# Fitting a helical minibinder to ribosomal protein uS8

How does a rigid helix meet a surface that is part oily, part charged and part bare backbone? This site on the small ribosomal subunit protein uS8, from Gammaproteobacteria, mixes hydrophobic side chains with lysines, acidic residues and a glycine-rich loop. Covering such a surface displaces water, and any polar group buried along the way needs a new partner.

None of these binders has been made or assayed, so all structures and binding effects are predictions.

The target: MSMQDPISDMISRVKNAQSRGHKEVLFNSSKIKLGICKVLESKGYIKQVEVIGEKPKEEIKVILKYFEDAPVIKEFNRASKPGLRKYFSFDQIPLVKGGLGTAIMTTSKGIISSDQAKKEKLGGELICTVF

The starting 94-residue minibinder: DAEEVRDRIYEFFEELHERIEREIERARTRREKRRLKRRLRRIFERLEEIFERIARIQREEGDSFLDEVFKDHPPGHMIVGIRNMLERFLDRLD

The two are predicted to dock like this:
């Protein structure tokens, strides 16, 4: 699974680090992973994201966020997978938990939240959801 | 029962979302949009305050009913979601 789907691998690493109460987690950098993490940061699901190291071995460092010792991220799920892609027009992107959560999309303008996709009227592939 | 209360909380937010969508569609003038922004800020501040109070009750009293209601989404997690929801709607009105 993780060998052929690096996004699922990242999701698993984040969830595992949170279940152990870790302050941070590292994983190999990629454009898609960094884009997802920047959406997480802007939506308040993580404290900070940064790229460390030098090419070709850059890593992403995520500073995890907790409220009263509980993870701020409660759900973090892969939506599209290699071999089963899920595409939506901007007006059909599903709500996550009544709108409390966020869907993360790949669009022609990059990796953005569902809120931004609706505002810009951009459809695309649903990568993952977070709550 | 805790499961029923949990389901009604999600239903409340879904209904709130739909109502706000309709109000955004109806706000046509700059004055109407400005008025709607102020109202949304007030509504969401009240929602944050409610969940902050719930978090305090859980911490101070150790309420097993509230623990079951919020086991999947602790009150602090709800506050993050509430803030994100407000930000989205304010951006739509710009």
């Amino acid at each position: 699974m993780s060998m052929q789907d690096p996004i699922s691998d990242m999701i698993s690493r984040v969830k595992n680090a949170q279940s152990r109460g870790h302050k941070e987690v590292l994983f190999n950098s990629s454009k898609i992973k960094l884009g997802i993490c920047k959406v997480l940061e802007s939506k308040g699901y993580i404290k900070q994201v940064e790229v460390i190291g030098e090419k070709p071995k850059e890593e992403i460092k995520v500073i995890l966020k907790y409220f009263e010792d509980a993870p701020v991220i409660k759900e973090f799920n892969r939506a599209s997978k290699p071999g089963l892609r899920k595409y939506f027009s901007f007006d059909q992107i599903p709500l996550v938990k009544g709108g409390l959560g966020t869907a993360i999309m790949t669009t022609s303008k990059g990796i953005i939240s569902s809120d931004q996709a609706k505002k810009e009227k951009l459809g695309g592939e649903l990568i993952c959801t977070v709550f | 029962d805790a499961e029923e209360v949990r389901d009604r909380i999600y239903e409340f937010f879904e209904e709130l979302h739909e109502r706000i969508e309709r109000e955004i569609e109806r706000a046509r003038t700059r004055r109407e949009k400005r008025r709607l922004k102020r109202r949304l800020r007030r509504i969401f501040e009240r929602l944050e305050e409610i969940f902050e109070r719930i978090a305090r009750i859980q911490r101070e009293e150790g309420d097993s009913f509230l623990d079951e209601v919020f086991k999947d989404h602790p009150p602090g997690h709800m506050i993050v979601g509430i803030r994100n929801m407000l930000e989205r709607f304010l951006d739509r009105l710009d």

The binder engages mainly through helices 1 and 4. Every swap is in the binder, and each variant is compared with the parent sequence, meaning the best design up to that point.

## E21D/G81K

Incorporating E21D/G81K is predicted to boost affinity. In helix 1, E21 has no lasting partner, whereas the shorter D21 forms a salt bridge with target K118. In helix 4, G81 only grazes target L100. K81 lies against target L100 and F131 and hydrogen-bonds to the backbone of target V72, a job suited to lysine's oily stem and polar tip.

Binder E14 also gains a backbone hydrogen bond with target G98, and binder E25 pairs with target K121, although binder N84 loses its bond to target K43. Either swap could drive the gain, and both enter the parent sequence.

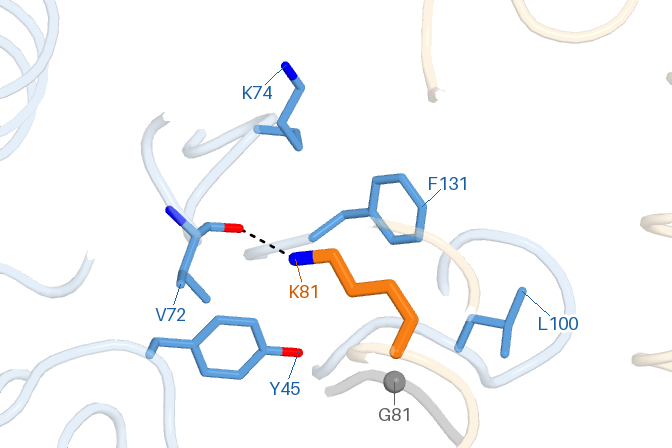
G81K near target V72, L100 and F131, with the old side chain in gray, the new one in orange and target residues in blue. Throughout, dashed lines are the polar contacts of just the one model drawn; some don't hold up in repeat predictions, and the text doesn't count them.

## Y10K/R88M

The Y10K/R88M variant is predicted to bind far less avidly than the parent sequence, and no reliable complex emerges. Y10, in helix 1, rests on target K97 and L100. R88, in helix 4, pairs with target D115 and hydrogen-bonds to the backbone of target G99, L100 and G101. Methionine cannot replace those bonds, and lysine puts like charge near target K97, so either swap could be responsible.

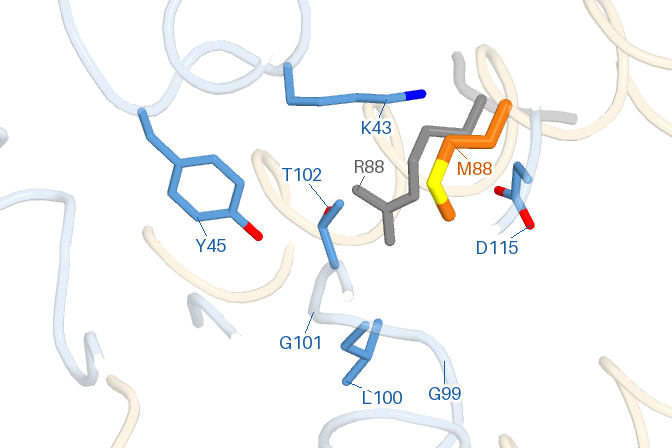
R88M beside target G99, L100, G101 and D115.

## M85N/R92W

There is reason to expect that M85N/R92W makes binding much weaker, with no dependable binding mode. Both positions are in helix 4, where M85 covers target G99 and L100 while R92 merely brushes target D115 and K119. Short, polar asparagine is plausibly a poor cover for that loop, though the bulky tryptophan may share the blame.

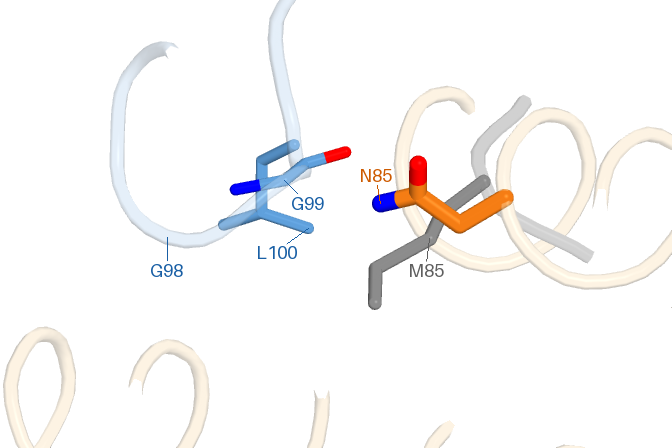
M85N beside target G98, G99 and L100.

## H73F/K81V

The binder is changed by H73F/K81V. What follows is a large predicted impairment, leaving its placement uncertain. H73, in a loop, contacts target K74 and F131 and hydrogen-bonds to target E75, while K81 bonds to the backbone of target V72. Neither new side chain can form such bonds, so the swaps may strand polar groups on the target.

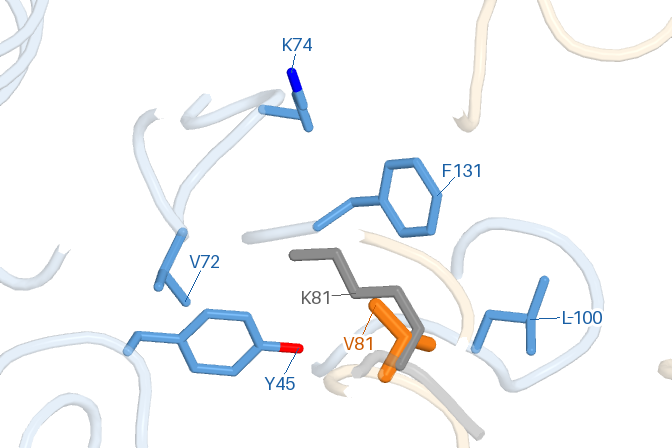
K81V near target V72, L100 and F131.

## Y10F/Q58M

In silico, the Y10F/Q58M variant's affinity improves over the parent sequence. F10 keeps the tyrosine's contacts with target K97 and L100 and adds target F131, while binder H73 slips off target K74. A ring without a hydroxyl probably suits this oily patch better. Position 58, in helix 2, has no persistent target contact before or after, but an indirect contribution remains possible. Both swaps carry forward.

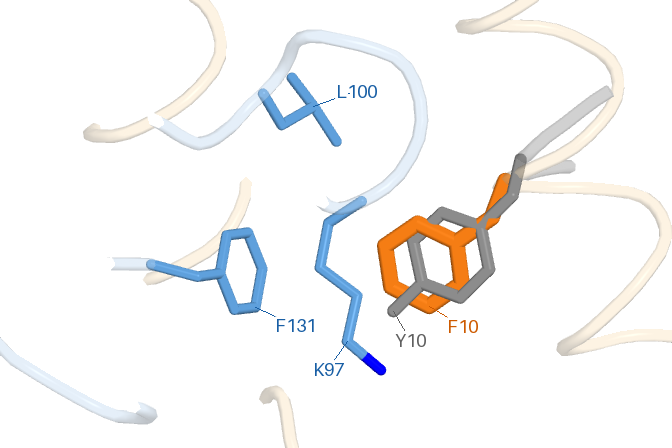
Y10F among target K97, L100 and F131.

## M85Y/R88M

Incorporating M85Y/R88M is expected to reduce affinity. Y85 still covers target G99 and L100 and adds a hydrogen bond to the backbone of target G98. M88 stays against target D115 but gives up the arginine's contact with target K43 and its bonds to the loop backbone, a plausible cause of the decline. Binder E25 also loses target K121. Since this complex holds together, R88M need not abolish docking.

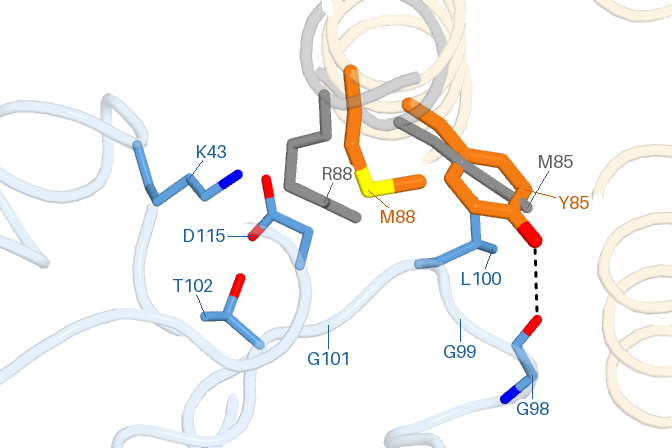
M85Y/R88M along target G98 to G101 and D115.

## H77Q/M78I

The H77Q/M78I variant is predicted to bind less avidly than the parent sequence. H77, in helix 4, nestles against target F67, A70 and K74 and hydrogen-bonds to the backbone of F67. Q77 only skims target A70 and K74, suggesting that a flat polar ring fits better than a flexible amide. I78 loses the methionine's faint contact with target L100 and F131. New contacts from the binder's loop to target K74 do not compensate.

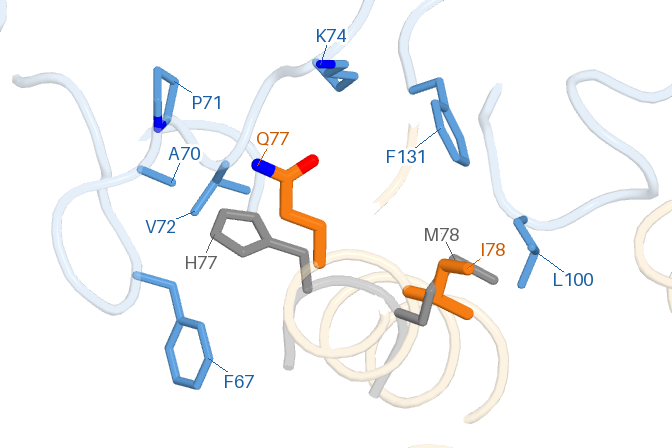
H77Q/M78I near target F67, A70, K74, L100 and F131.

## D21L/D94P

There is reason to expect that D21L/D94P weakens binding severely, and the binder finds no convincing position. Leucine cannot keep the salt bridge from D21 to target K118. At the binder's C-terminus, D94 makes a backbone hydrogen bond to target K119, which proline, being constrained and lacking an amide hydrogen, may disrupt. The two effects cannot be separated.

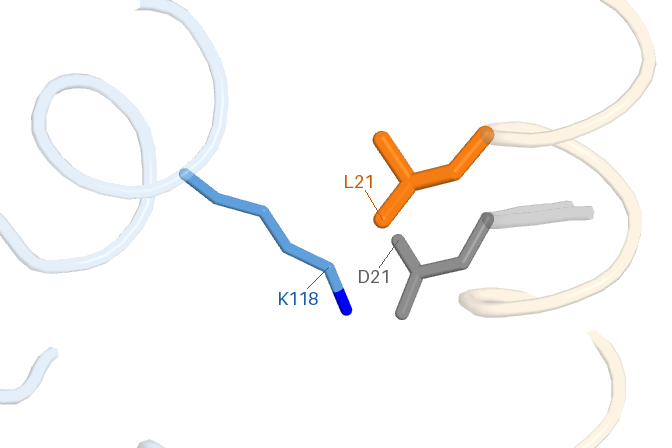
D21L opposite target K118.

## F13Y/R92M

The binder is changed by F13Y/R92M, and the predicted result is impairment. Y13, in helix 1, touches target G98 and L100 just as F13 does. M92 removes a repulsion with target K118 but also loses the arginine's contact with target D115. Elsewhere, binder E14 loses its backbone bond to target G98, and binder E25 its salt bridge. The added hydroxyl may unsettle the fit around the loop, though neither swap is isolated.

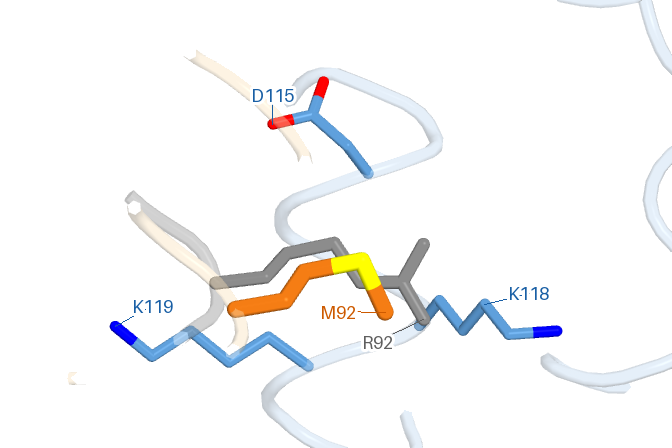
R92M near target D115, K118 and K119.

## K81V/R92I

In silico, the K81V/R92I variant's affinity falls far below that of the parent sequence. V81 still touches target L100 and F131 but cannot bond to target V72, and binder H77 shifts from target F67 toward V72 and F131. I92 trades contacts with target D115 and K118 for a backbone bond to target K119. Both K81V variants fare badly, which suggests that oily contact is insufficient at 81. Both new residues here also branch at the beta carbon, which helices tend to disfavor.

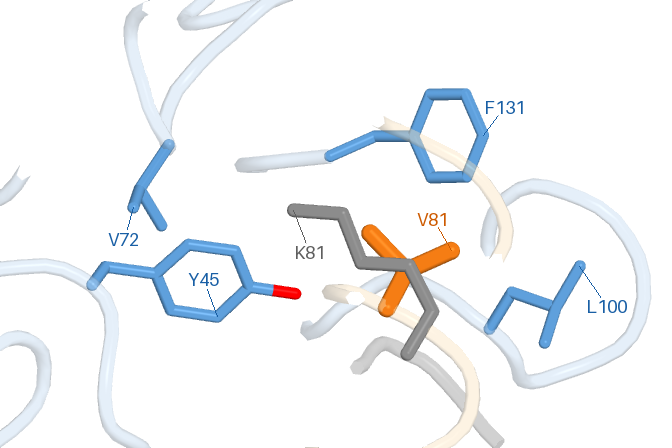
K81V beside target Y45, V72, L100 and F131.

## F13A/G76A

Incorporating F13A/G76A is predicted to reduce affinity. A13 remains against target G98 and L100, while A76, in helix 4, turns a glancing contact with target F67 into a firmer one. A methyl group covers much less surface than a phenyl ring, so the loss at 13 probably outweighs any gain at 76.

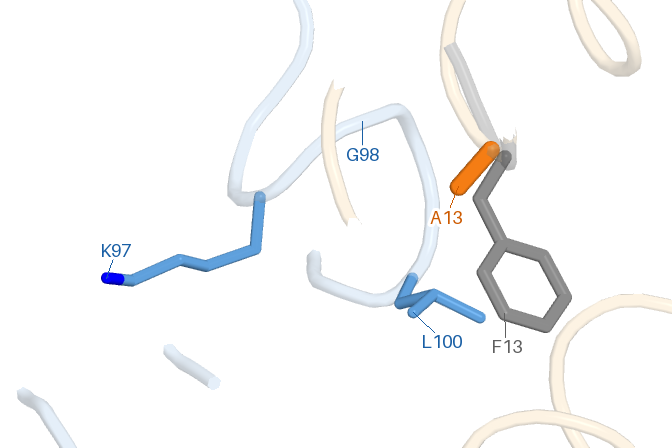
F13A beside target K97, G98 and L100.

## M85I/D94Q

The M85I/D94Q variant is expected to bind much less avidly than the parent sequence, and it yields no trustworthy complex. Isoleucine is hydrophobic, but its branching may keep it from lying across target G99 and L100 as methionine does. Glutamine could in principle retain the backbone bond to target K119, but it removes a negative charge near that lysine.

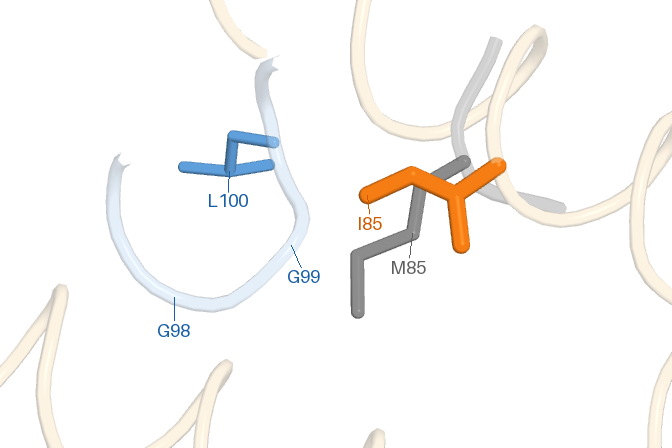
M85I against target G98, G99 and L100.

## D91W/D94W

There is reason to expect that D91W/D94W makes binding far weaker. Both positions keep their backbone bonds to target K119, and W91, late in helix 4, adds contact with target Q116 and K119. These contacts do not explain the decline. One possibility is that acids suit this lysine-rich edge better than large, exposed rings.

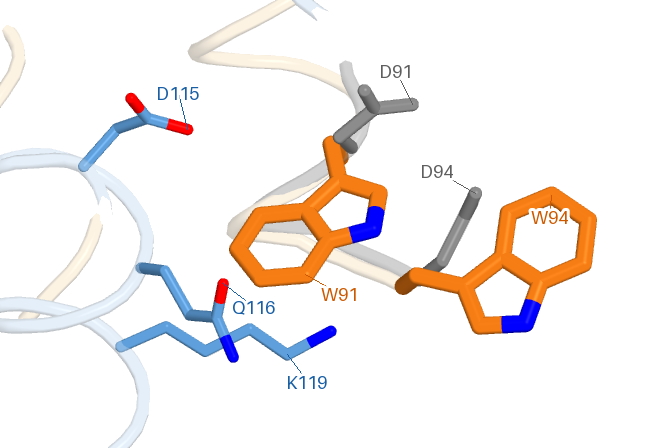
D91W/D94W near target D115, Q116 and K119.

## R19E/V80L

The binder is changed by R19E/V80L. What follows is a large predicted enhancement. Position 80, in helix 4, meets target F67 both before and after, and binder N84 regains its hydrogen bond to the backbone of target K43. Leucine reaches farther than valine and favors helices, so it may seat helix 4 better. Position 19, in helix 1, has no regular partner in either form, but its charge reversal could help near the target's lysines. The credit cannot be divided, and both swaps join the parent sequence.

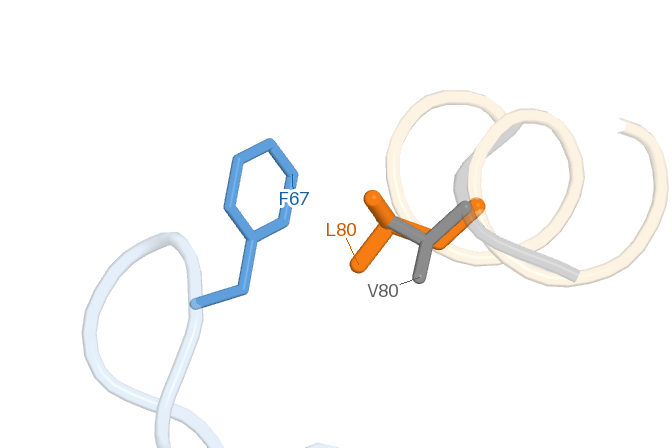
V80L against target F67.

## F10H/D94G

In silico, the F10H/D94G variant's affinity declines steeply relative to the parent sequence. H10 keeps target K97 and bonds to the backbone of target G98, but loses target L100 and F131. G94 lets go of target K119, and binder E14 loses side-chain contact with target G98. A new hydrogen bond apparently cannot repay the lost hydrophobic cover and loosened terminus.

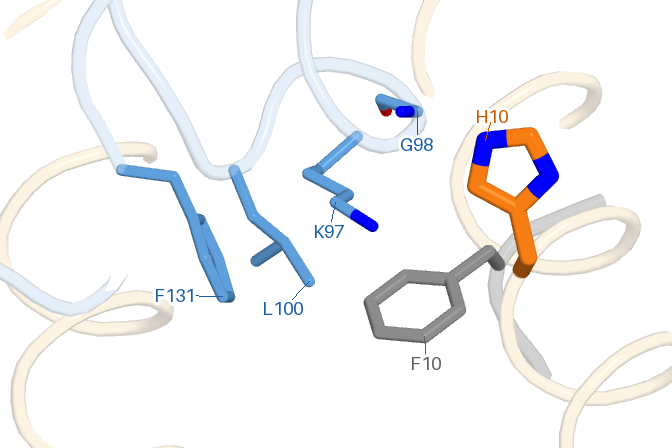
F10H among target K97, G98, L100 and F131.

## E18H/D72R

Incorporating E18H/D72R is expected to leave affinity essentially unchanged. H18, in helix 1, settles against target L95, which E18 only grazes. R72, in the loop, lightly touches target E75 as well as the K74 that its predecessor brushes. Binder R88 loses its salt bridge to target D115, so either small effects cancel or these contacts matter little. The parent sequence stays as it is.

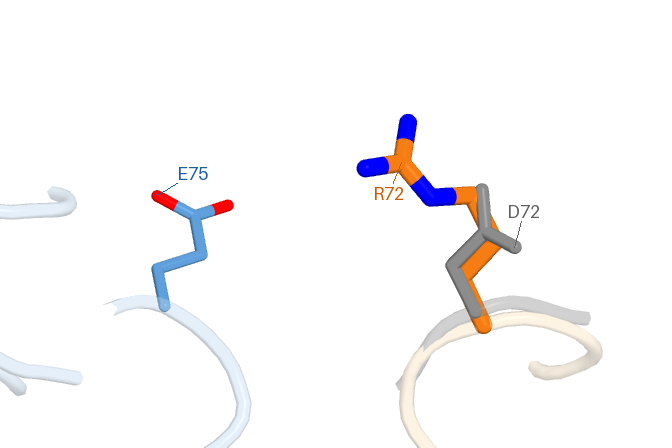
D72R near target E75.

## L80V/K81G

The L80V/K81G variant is predicted to bind far less avidly than the parent sequence. Both swaps restore starting residues. V80 leaves target F67, and G81 loses the bond to target V72 and scarcely reaches target L100 and F131. Helix 1 sheds contacts with target G98, G99 and K121, despite gains at binder H73 and M78. This supports a role for L80 and K81 as a pair, although E19 and D21 may still contribute.

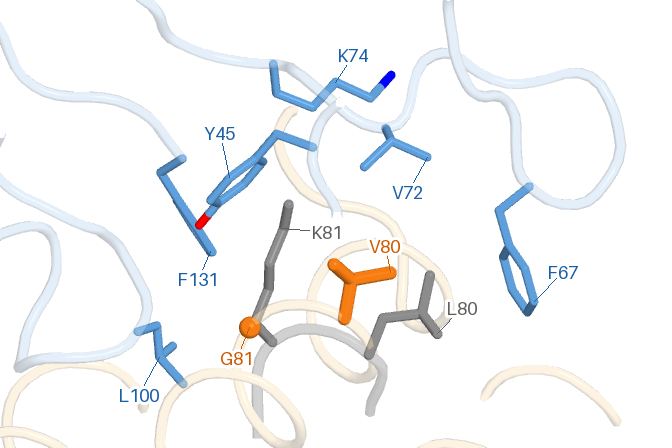
L80V/K81G near target F67, V72, L100 and F131.

## H77T/L80A

There is reason to expect that H77T/L80A weakens binding greatly. T77 keeps only target K74, losing target A70 and both the contact and the backbone bond with target F67. A80 no longer reaches the target, and binder F10 parts from target F131. Shortening both side chains probably leaves target F67 too exposed.

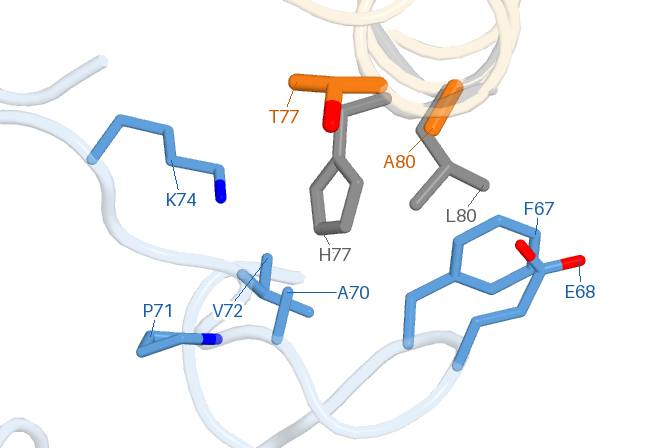
H77T/L80A near target F67, A70 and K74.

## F10D/E25D

The binder is changed by F10D/E25D, with a large impairment predicted. D10 abandons target K97, L100 and F131 and only skims target G98. D25, in helix 1, loses the salt bridge to target K121, presumably for lack of reach, and binder R88 loses its bond to the backbone of target L100. Like the lysine and histidine variants, this one suggests that position 10 needs a largely nonpolar ring.

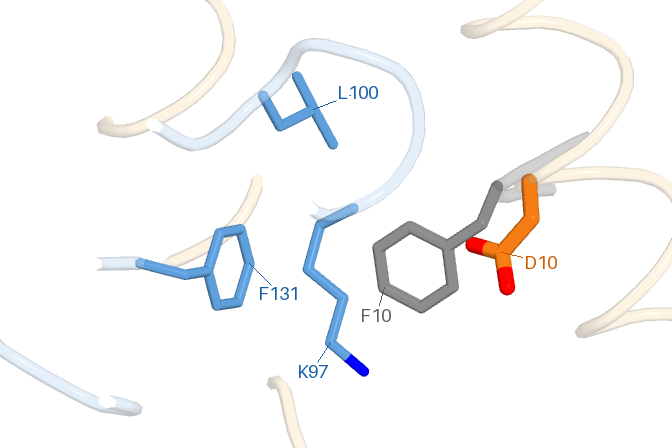
F10D near target K97, L100 and F131.

## What this target wants from a binder

The best design carries Y10F/R19E/E21D/Q58M/V80L/G81K. It is predicted to bind far better than the starting design, with a confidently modelled interface.

Its sequence: DAEEVRDRIFEFFEELHEEIDREIERARTRREKRRLKRRLRRIFERLEEIFERIARIMREEGDSFLDEVFKDHPPGHMILKIRNMLERFLDRLD

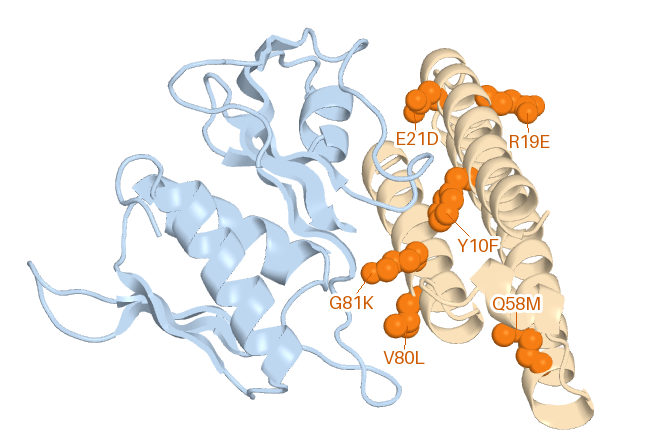
The whole final complex, with the target in pale blue, the binder in pale orange and side chains that differ from the start as orange spheres.

Because every variant combines swaps, preferences at single positions are inferences. The predictions favor hydrophobic cover around target L100, supplied by phenylalanines at binder positions 10 and 13 and a flexible methionine at 85. Around target F67, they favor leucine at 80 and histidine at 77.

They also favor side chains that both lie against the target and hydrogen-bond to its backbone. Binder H77 does this at target F67, binder K81 reaches target V72, and binder R88 engages target G99 to G101. At the rim, the favored design sets D21 and E25 against target K118 and K121, keeps D91 and D94 near target K119, and retains R92 beside target D115.

The predictions argue against charged or small polar residues at binder position 10, shrinking 13, 77, 80 or 81, and placing asparagine or isoleucine at 85. They also disfavor replacing K81 or R88 with purely hydrophobic residues, and stripping the C-terminal acids or exchanging them for large rings.